# A nanobody against a small acid-soluble spore protein

A tyrosine sits on a helix of the target, a small acid-soluble spore protein, with leucines and several glutamates nearby. The nanobody reviewed here covers this patch and also meets the target's C-terminal tail. Every structure and outcome is computed, by comparing modelled interfaces, and none is measured.

Target sequence: MRKKKELTEAEKRDLAMKYEVAEELGLLEKVERYGWRGLTSRESGRIGGIMGTRKTAERKRTEADKVDRVDT

Starting nanobody: QVQLVESGGGMVQPGGSLRLSCAASGFRLGIYRMSWVRRAPGKGPEWVSTISPVVDLTYYADSVKGRFTISRDNAKNTLYLQMNSLKPEDTALYYCARVKLGLSGGYTYDHWGQGTQVTVSS

Computed backbone of the complex, before any changes:
Amino acid sequence: MRKKKELTEAEKRDLAMKYEVAEELGLLEKVERYGWRGLTSRESGRIGGIMGTRKTAERKRTEADKVDRVDT
Amino acid sequence: QVQLVESGGGMVQPGGSLRLSCAASGFRLGIYRMSWVRRAPGKGPEWVSTISPVVDLTYYADSVKGRFTISRDNAKNTLYLQMNSLKPEDTALYYCARVKLGLSGGYTYDHWGQGTQVTVSS
């Protein structure tokens, strides 16, 4: 059996973060419509840079600590 | 255009189960981080559970771990919360929320539904 099986836990977290960062940068609709390859090199670089920063910081935060606003 | 509509709430005895649904429109639910949040009477909002974009990583508040399960059906564009072994302290208005990663690095919610009431009492 080949073993490029399912994504590792780290790969899953990276993929989820990539979508979250794209959403933060206003790029998610562009990604949905044109794919990741539809982004410019600058847009792709911005995502990668933020992902690098966020990976360094992420382990200290819980979901409860991350909630800023809940009211309508 | 973006709309979230929660349903499936009701009255149930302690130990019972309910399944909440959240129908999304105006966006594809499966590529966003999505959460369930609840507001008990006289209390502020409490985060319950989150599912990641795309890969179905799931997270739960300690108070609900082992009893609640978040899931989604991308074909129906619908988020779910299966609630088992319900307790009176689970009584709350339950909201489905779309998560946005804020500029300061914290998560915020940019869209909510109207909520669905869950009441657990004998």

Numbering is sequential along each chain, with no antibody scheme. At the start, the binder's CDR1 lies against target Tyr19, Leu28 and Glu32, while CDR2 follows the target helix from Lys12 to Glu20. CDR3 spans target Glu20, Arg54 and the tail, where framework residues also touch target Val70. Each variant is built on, and compared with, the best design so far, called the parent.

## CDR3 and the charged face

Y107W, in CDR3, leaves predicted binding about where it was. Binder Tyr107 hydrogen-bonds to target Glu20 and rests against both Glu20 and Lys66. Tryptophan, which has no hydroxyl, keeps only the Lys66 contact. Elsewhere, binder Leu101 gains target Glu24 and binder Trp112 loses target Val70. The hydrogen bond seems dispensable when a large ring remains, and the parent stays.

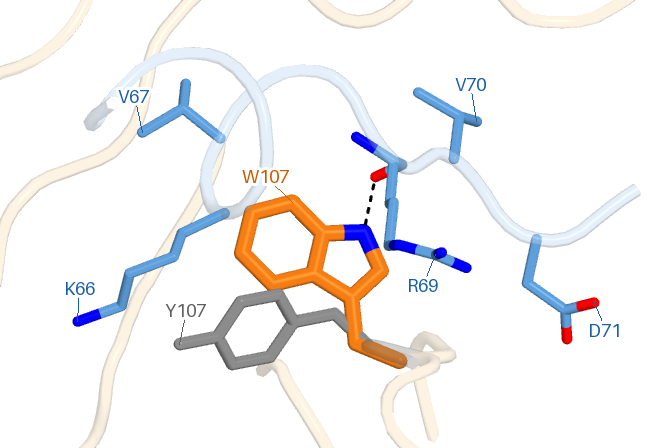
Y107W near target Lys66, Val67 and Val70, with the old binder laid onto the new pose, the old side chain gray, the new one orange and target residues blue. Throughout, dashed lines are the polar contacts of just the one model drawn; a bond that most other predictions lack is treated as absent in the text.

The variant with L101R and L103S, modelled in complex with the target, is seemingly a stronger binder. In CDR3, Leu101 lies against target Glu20 and Arg54. The arginine instead lies along target Glu24 and Arg54 and forms a salt bridge with Glu58, despite the nearby positive charges of target Arg54 and Arg61. Binder Leu103 only grazes the target, and Ser103 makes no lasting contact.

A long, charged side chain plausibly suits this polar surface better than leucine, but the two substitutions cannot be credited separately. Both are carried forward in the new parent.

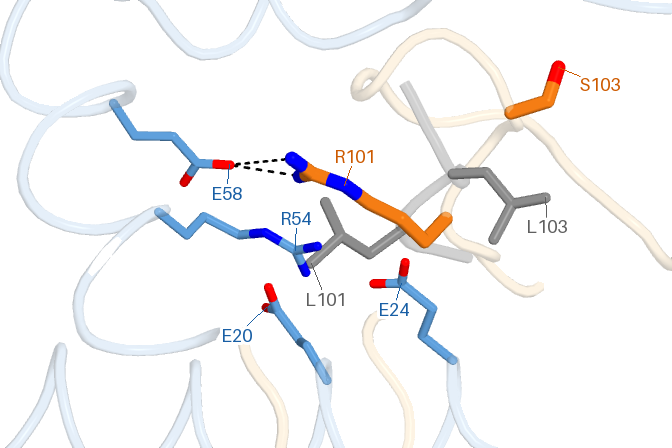
L101R and L103S with target Glu20, Glu24, Arg54 and Glu58.

## CDR2 at Leu15, CDR3 along the tail

Grafting V54F and G106S onto the parent greatly loosens its predicted grip. Binder Val54, in CDR2, touches target Leu15 and Tyr19, whereas phenylalanine keeps only Tyr19. In CDR3, Gly106 brushes target Arg61, Lys66 and Asp68, and serine finds no stable partner. The ring may be too bulky, or the loop may need glycine's flexibility, and this pair cannot tell the two apart. Neither is kept.

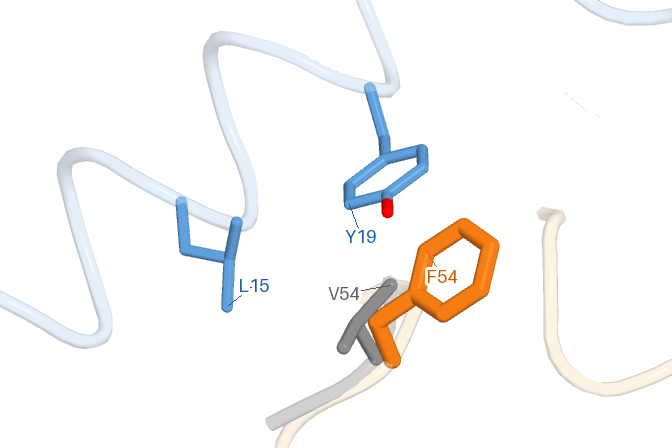
V54F beside target Leu15 and Tyr19.

The predicted affinity with Y109F roughly equals that of the parent. Binder Tyr109, in CDR3, lies against target Val67 and Val70, and phenylalanine retains Val70. The ring appears sufficient for this nonpolar contact with the tail, but removing the hydroxyl gains nothing, so tyrosine stays.

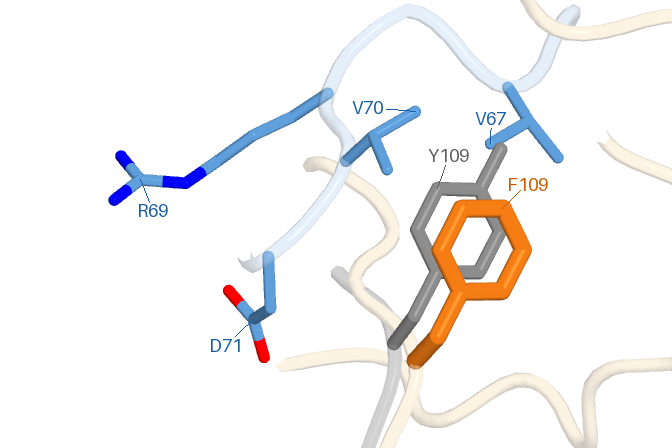
Y109F with target Val67, Arg69, Val70 and Asp71.

With V54Y alone, predicted binding falls sharply. The tyrosine still touches target Leu15 and Tyr19, as valine does, but contacts change farther away. Binder Arg33 and Tyr59 lose target Glu63, and binder Arg101 loses its bridge to target Glu58, while binder Arg33, Ser35 and Trp47 pick up target Asp68. A likely reading is that a large ring fits here only at a cost to the rest of the interface, which could also explain the V54F pair. Valine is retained.

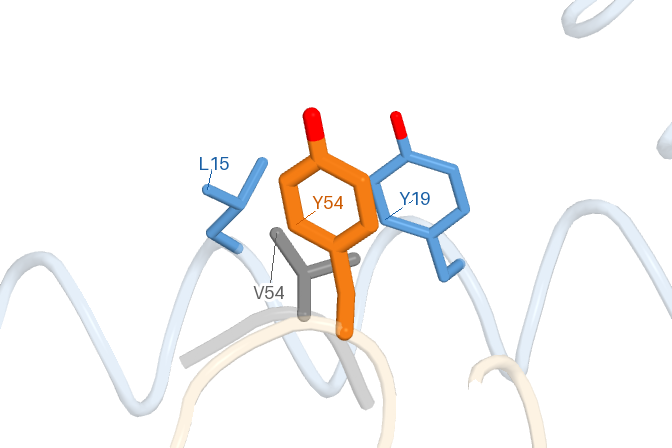
V54Y beside target Leu15 and Tyr19.

Modelled with the target, the G106W variant seems no different as a binder. Where the CDR3 glycine skims target Arg61, Lys66 and Asp68, tryptophan settles against nothing. The position evidently tolerates bulk without using it, which makes V54F the likelier cause of the earlier pair's loss. The parent is unchanged.

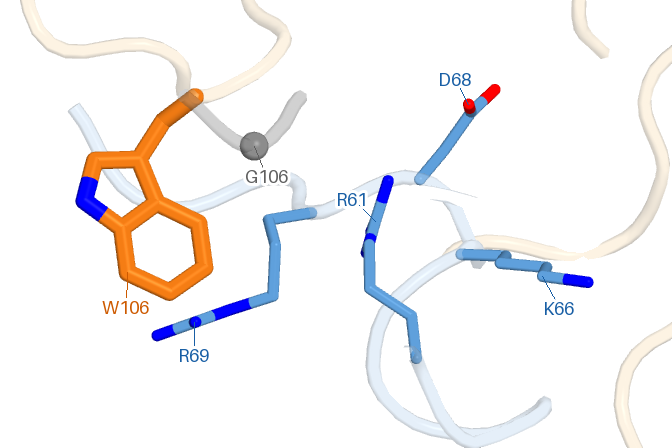
G106W with target Arg61, Lys66, Asp68 and Arg69.

Introducing V55Y greatly weakens the parent's computed hold on the target. Binder Val55, in CDR2, nestles against target Lys12 and Leu15, where a small branched side chain suits the leucine and the lysine's hydrocarbon stem. The variant cannot be placed reliably, so crowding by the ring is only a guess. It is set aside.

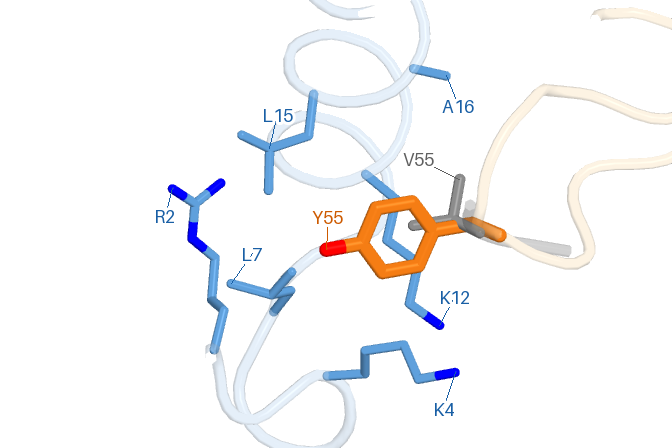
V55Y with target Leu7, Lys12, Leu15 and Ala16.

## The loops around the Tyr19 helix

The expected affinity with P53H and R101K trails that of the parent. Binder Pro53, in CDR2, sits on target Ala16, Tyr19 and Glu20. Histidine gives up Ala16 and adds a hydrogen bond to target Glu23. At binder position 101, lysine trades the bridge to target Glu58 for bridges to Glu20 and Glu24, and its backbone bonds to Glu23. These new polar contacts look favorable and do not explain the decline. Neither substitution is isolated, and both are dropped.

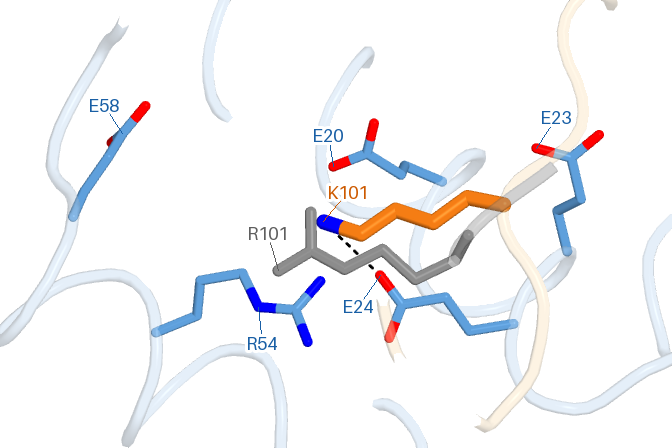
R101K with target Glu20, Glu23, Glu24, Arg54 and Glu58.

With V55E, predicted binding goes down. The glutamate loses valine's contact with target Leu15 and lies along target Lys12, Arg13 and Ala16, without forming a salt bridge to either basic residue. Its neighbours adjust: binder Val54 gains target Lys12 and Ala16, while binder Pro53 loses Ala16 and Tyr19. Taken with V55Y, this suggests that a compact, nonpolar residue helps seat CDR2 on the helix. Val55 stays in the parent.

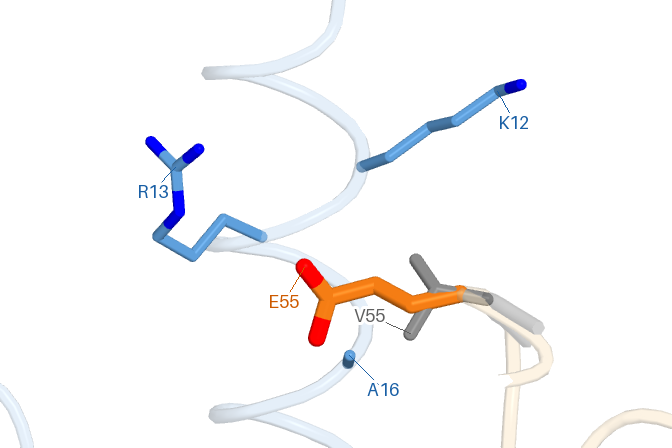
V55E with target Lys12, Arg13 and Ala16, the old binder laid onto the new pose.

The variant combining Y32E and G105R is, as modelled, a much weaker binder. In the parent, Tyr32 of CDR1 rests on target Glu23 and Leu28, and the backbone of Gly105 in CDR3 hydrogen-bonds to target Arg61. No dependable arrangement emerges for the variant. An acid beside target Glu23 and a base beside target Arg61 could each be repelled, so either substitution may be responsible. Both are discarded.

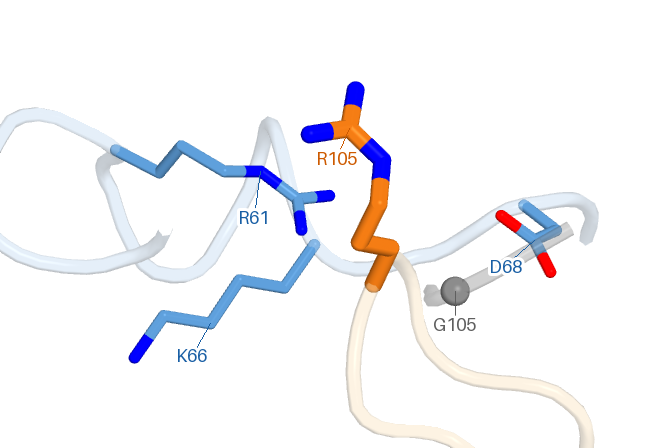
G105R with target Arg61, Lys66 and Asp68, the variant laid onto the parent's pose.

Placing Y107R on the parent severely loosens its predicted grip. In this parent, binder Tyr107 hydrogen-bonds to target Glu20, leans on Lys66, and pairs its backbone with those of target Lys66 and Asp68. With arginine, the binder's position is uncertain. Since tryptophan is tolerated here in the starting design, the trouble may be the loss of an aromatic ring, a positive charge next to target Lys66, or both. Tyrosine is kept.

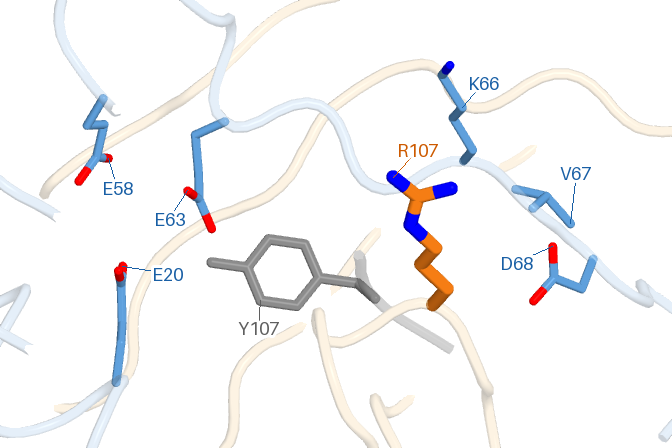
Y107R with target Glu20, Glu63, Lys66 and Asp68.

The computed affinity with Y32D and V55E falls far short of the parent's. The pair removes the ring that covers target Glu23 and Leu28 and the valine that meets target Lys12 and Leu15, and it leaves no trustworthy pose to inspect. V55E alone costs less, so aspartate probably adds harm of its own, perhaps by facing target Glu23 with a like charge. Neither goes forward.

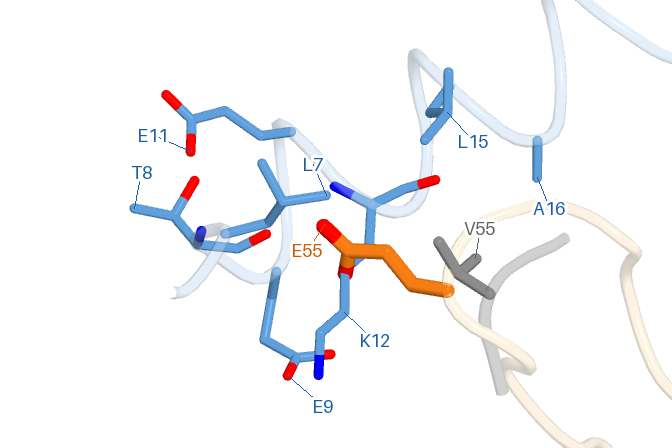
V55E with target Glu11, Lys12, Leu15 and Ala16, the variant laid onto the parent's pose.

## Target Glu20, Glu23 and their neighbours

With R101H and G106S, predicted binding stays about level. Histidine lacks arginine's bridge to target Glu58, but it hydrogen-bonds to target Glu20 and Glu23 and lies against Glu20 and Glu24. Binder Ser106 is as peripheral as the glycine, and binder Tyr107 loses its bond to target Glu20. Hydrogen bonds to the glutamates may stand in for the salt bridge. The tolerance of G106S here also points again to V54F in the earlier pair. The parent stands.

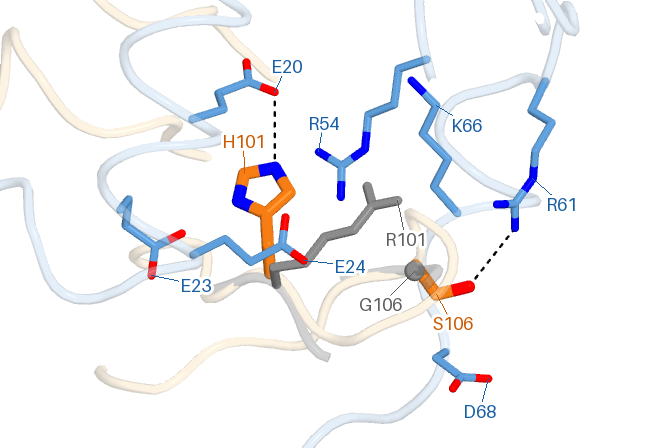
R101H and G106S with target Glu20, Glu23, Glu24, Arg61, Lys66 and Asp68.

The S52T variant appears, in the modelled complex, to bind much like the parent. Binder Ser52, in CDR2, scarcely reaches target Ala16, and threonine, with its extra methyl group, makes a fuller contact. That addition seems too small to matter, and it is not adopted.

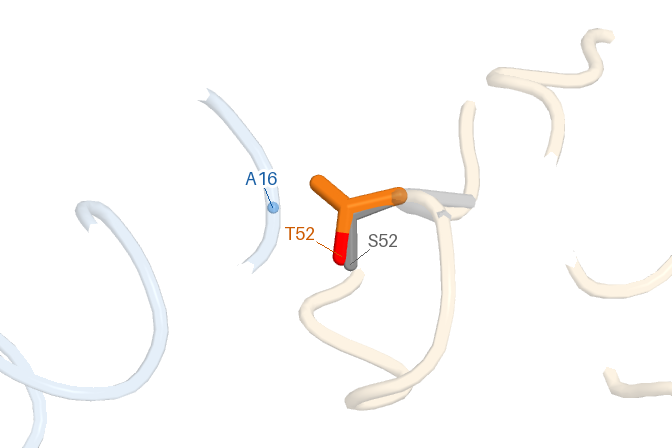
S52T beside target Ala16.

Grafting R101E onto the parent weakens its expected hold. Arginine's bridge to target Glu58 disappears, and the glutamate makes only glancing contact with target Glu23 and Glu24. The whole binder shifts: its Arg33 moves from target Glu20 to Glu23 and Glu24, and its Tyr107 loses the bond to Glu20. Repulsion from the acidic cluster is a reasonable inference, and arginine stays.

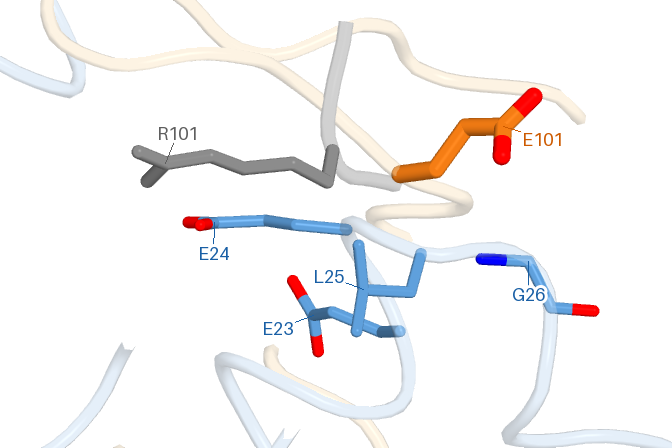
R101E with target Glu23, Glu24, Leu25 and Gly26, the old binder laid onto the new pose.

The predicted affinity with R33K and S104Y about matches the parent's. In CDR1, lysine preserves arginine's salt bridges to target Glu20 and Glu63, which suggests that either positive side chain can serve. In CDR3, Ser104 brushes target Asp68, and tyrosine finds no consistent contact. Binder Tyr107 switches its hydrogen bond from target Glu20 to Glu63, and binder Thr108 gains target Asp71. Neither substitution is kept.

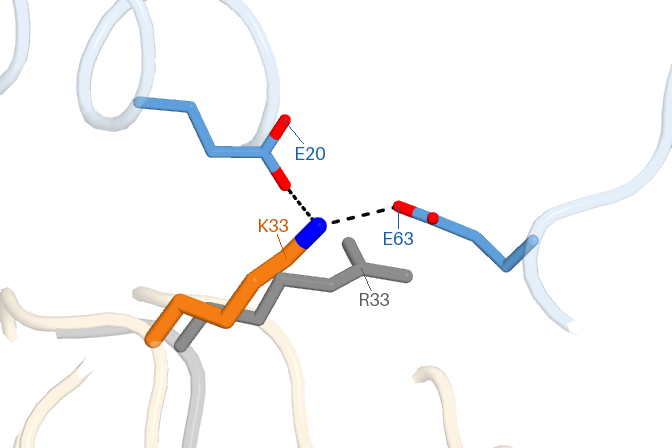
R33K with target Glu20 and Glu63.

With P53Y, predicted binding rises sharply. Binder Pro53 covers target Ala16, Tyr19 and Glu20. Tyrosine releases Ala16, keeps the other two, and extends to target Glu23 and Leu28, hydrogen-bonding to Glu23. Around it, binder Tyr32 moves from target Glu23 to target Glu32, binder Arg101 settles against target Glu20 in place of Arg54, and binder Arg33 loses its bridge to Glu20.

Histidine at position 53 also bonds to target Glu23 but does not reach Leu28, so the longer ring's nonpolar contact may be the difference. That comparison is tentative, because the histidine comes paired with R101K. P53Y is carried forward.

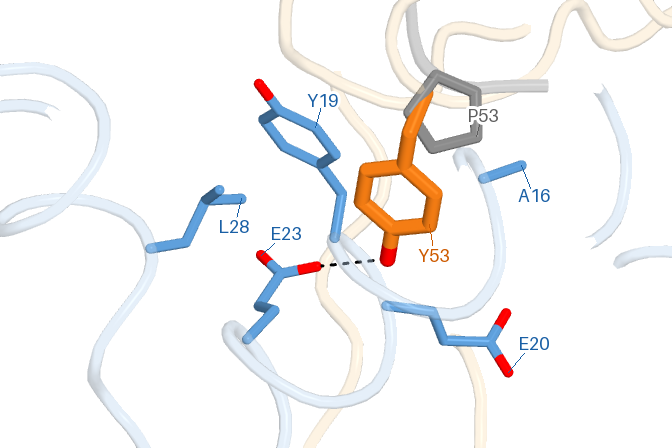
P53Y with target Ala16, Tyr19, Glu20, Glu23 and Leu28.

## The whole interface

The best design overall carries P53Y, L101R and L103S. It is predicted to bind far better than the starting nanobody, and its interface is modelled with confidence.

Final nanobody: QVQLVESGGGMVQPGGSLRLSCAASGFRLGIYRMSWVRRAPGKGPEWVSTISYVVDLTYYADSVKGRFTISRDNAKNTLYLQMNSLKPEDTALYYCARVKRGSSGGYTYDHWGQGTQVTVSS

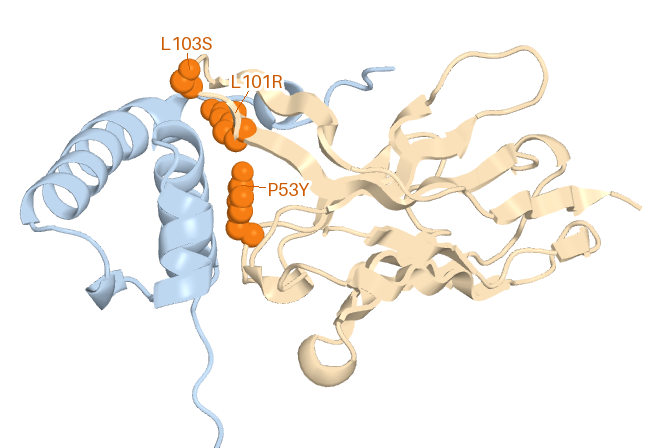
The final complex, with the target pale blue, the binder pale orange and the side chains from P53Y, L101R and L103S as orange spheres.

The predictions favor a binder that covers the nonpolar patch around target Tyr19 while offering hydrogen bond donors and positive charge to the adjacent glutamates. Tyrosine at binder position 53 supplies both cover and a donor. At binder position 101 they favor arginine, which in the final design bridges target Glu20 and Glu24, with histidine a possible alternative. Small, nonpolar valines suit binder positions 54 and 55 against target Leu15. Aromatic rings are favored at binder position 107, near target Glu20, and probably at 32, over target Leu28, while either tyrosine or phenylalanine at 109 serves against target Val70.

On the binder, the predictions disfavor large rings at 54 and 55, glutamate at 55 or 101, and arginine at 107. Acids at 32 also look unfavorable, although they appear only in paired substitutions. Extra bulk at 104 or 106 finds no partner on the target and brings no predicted gain.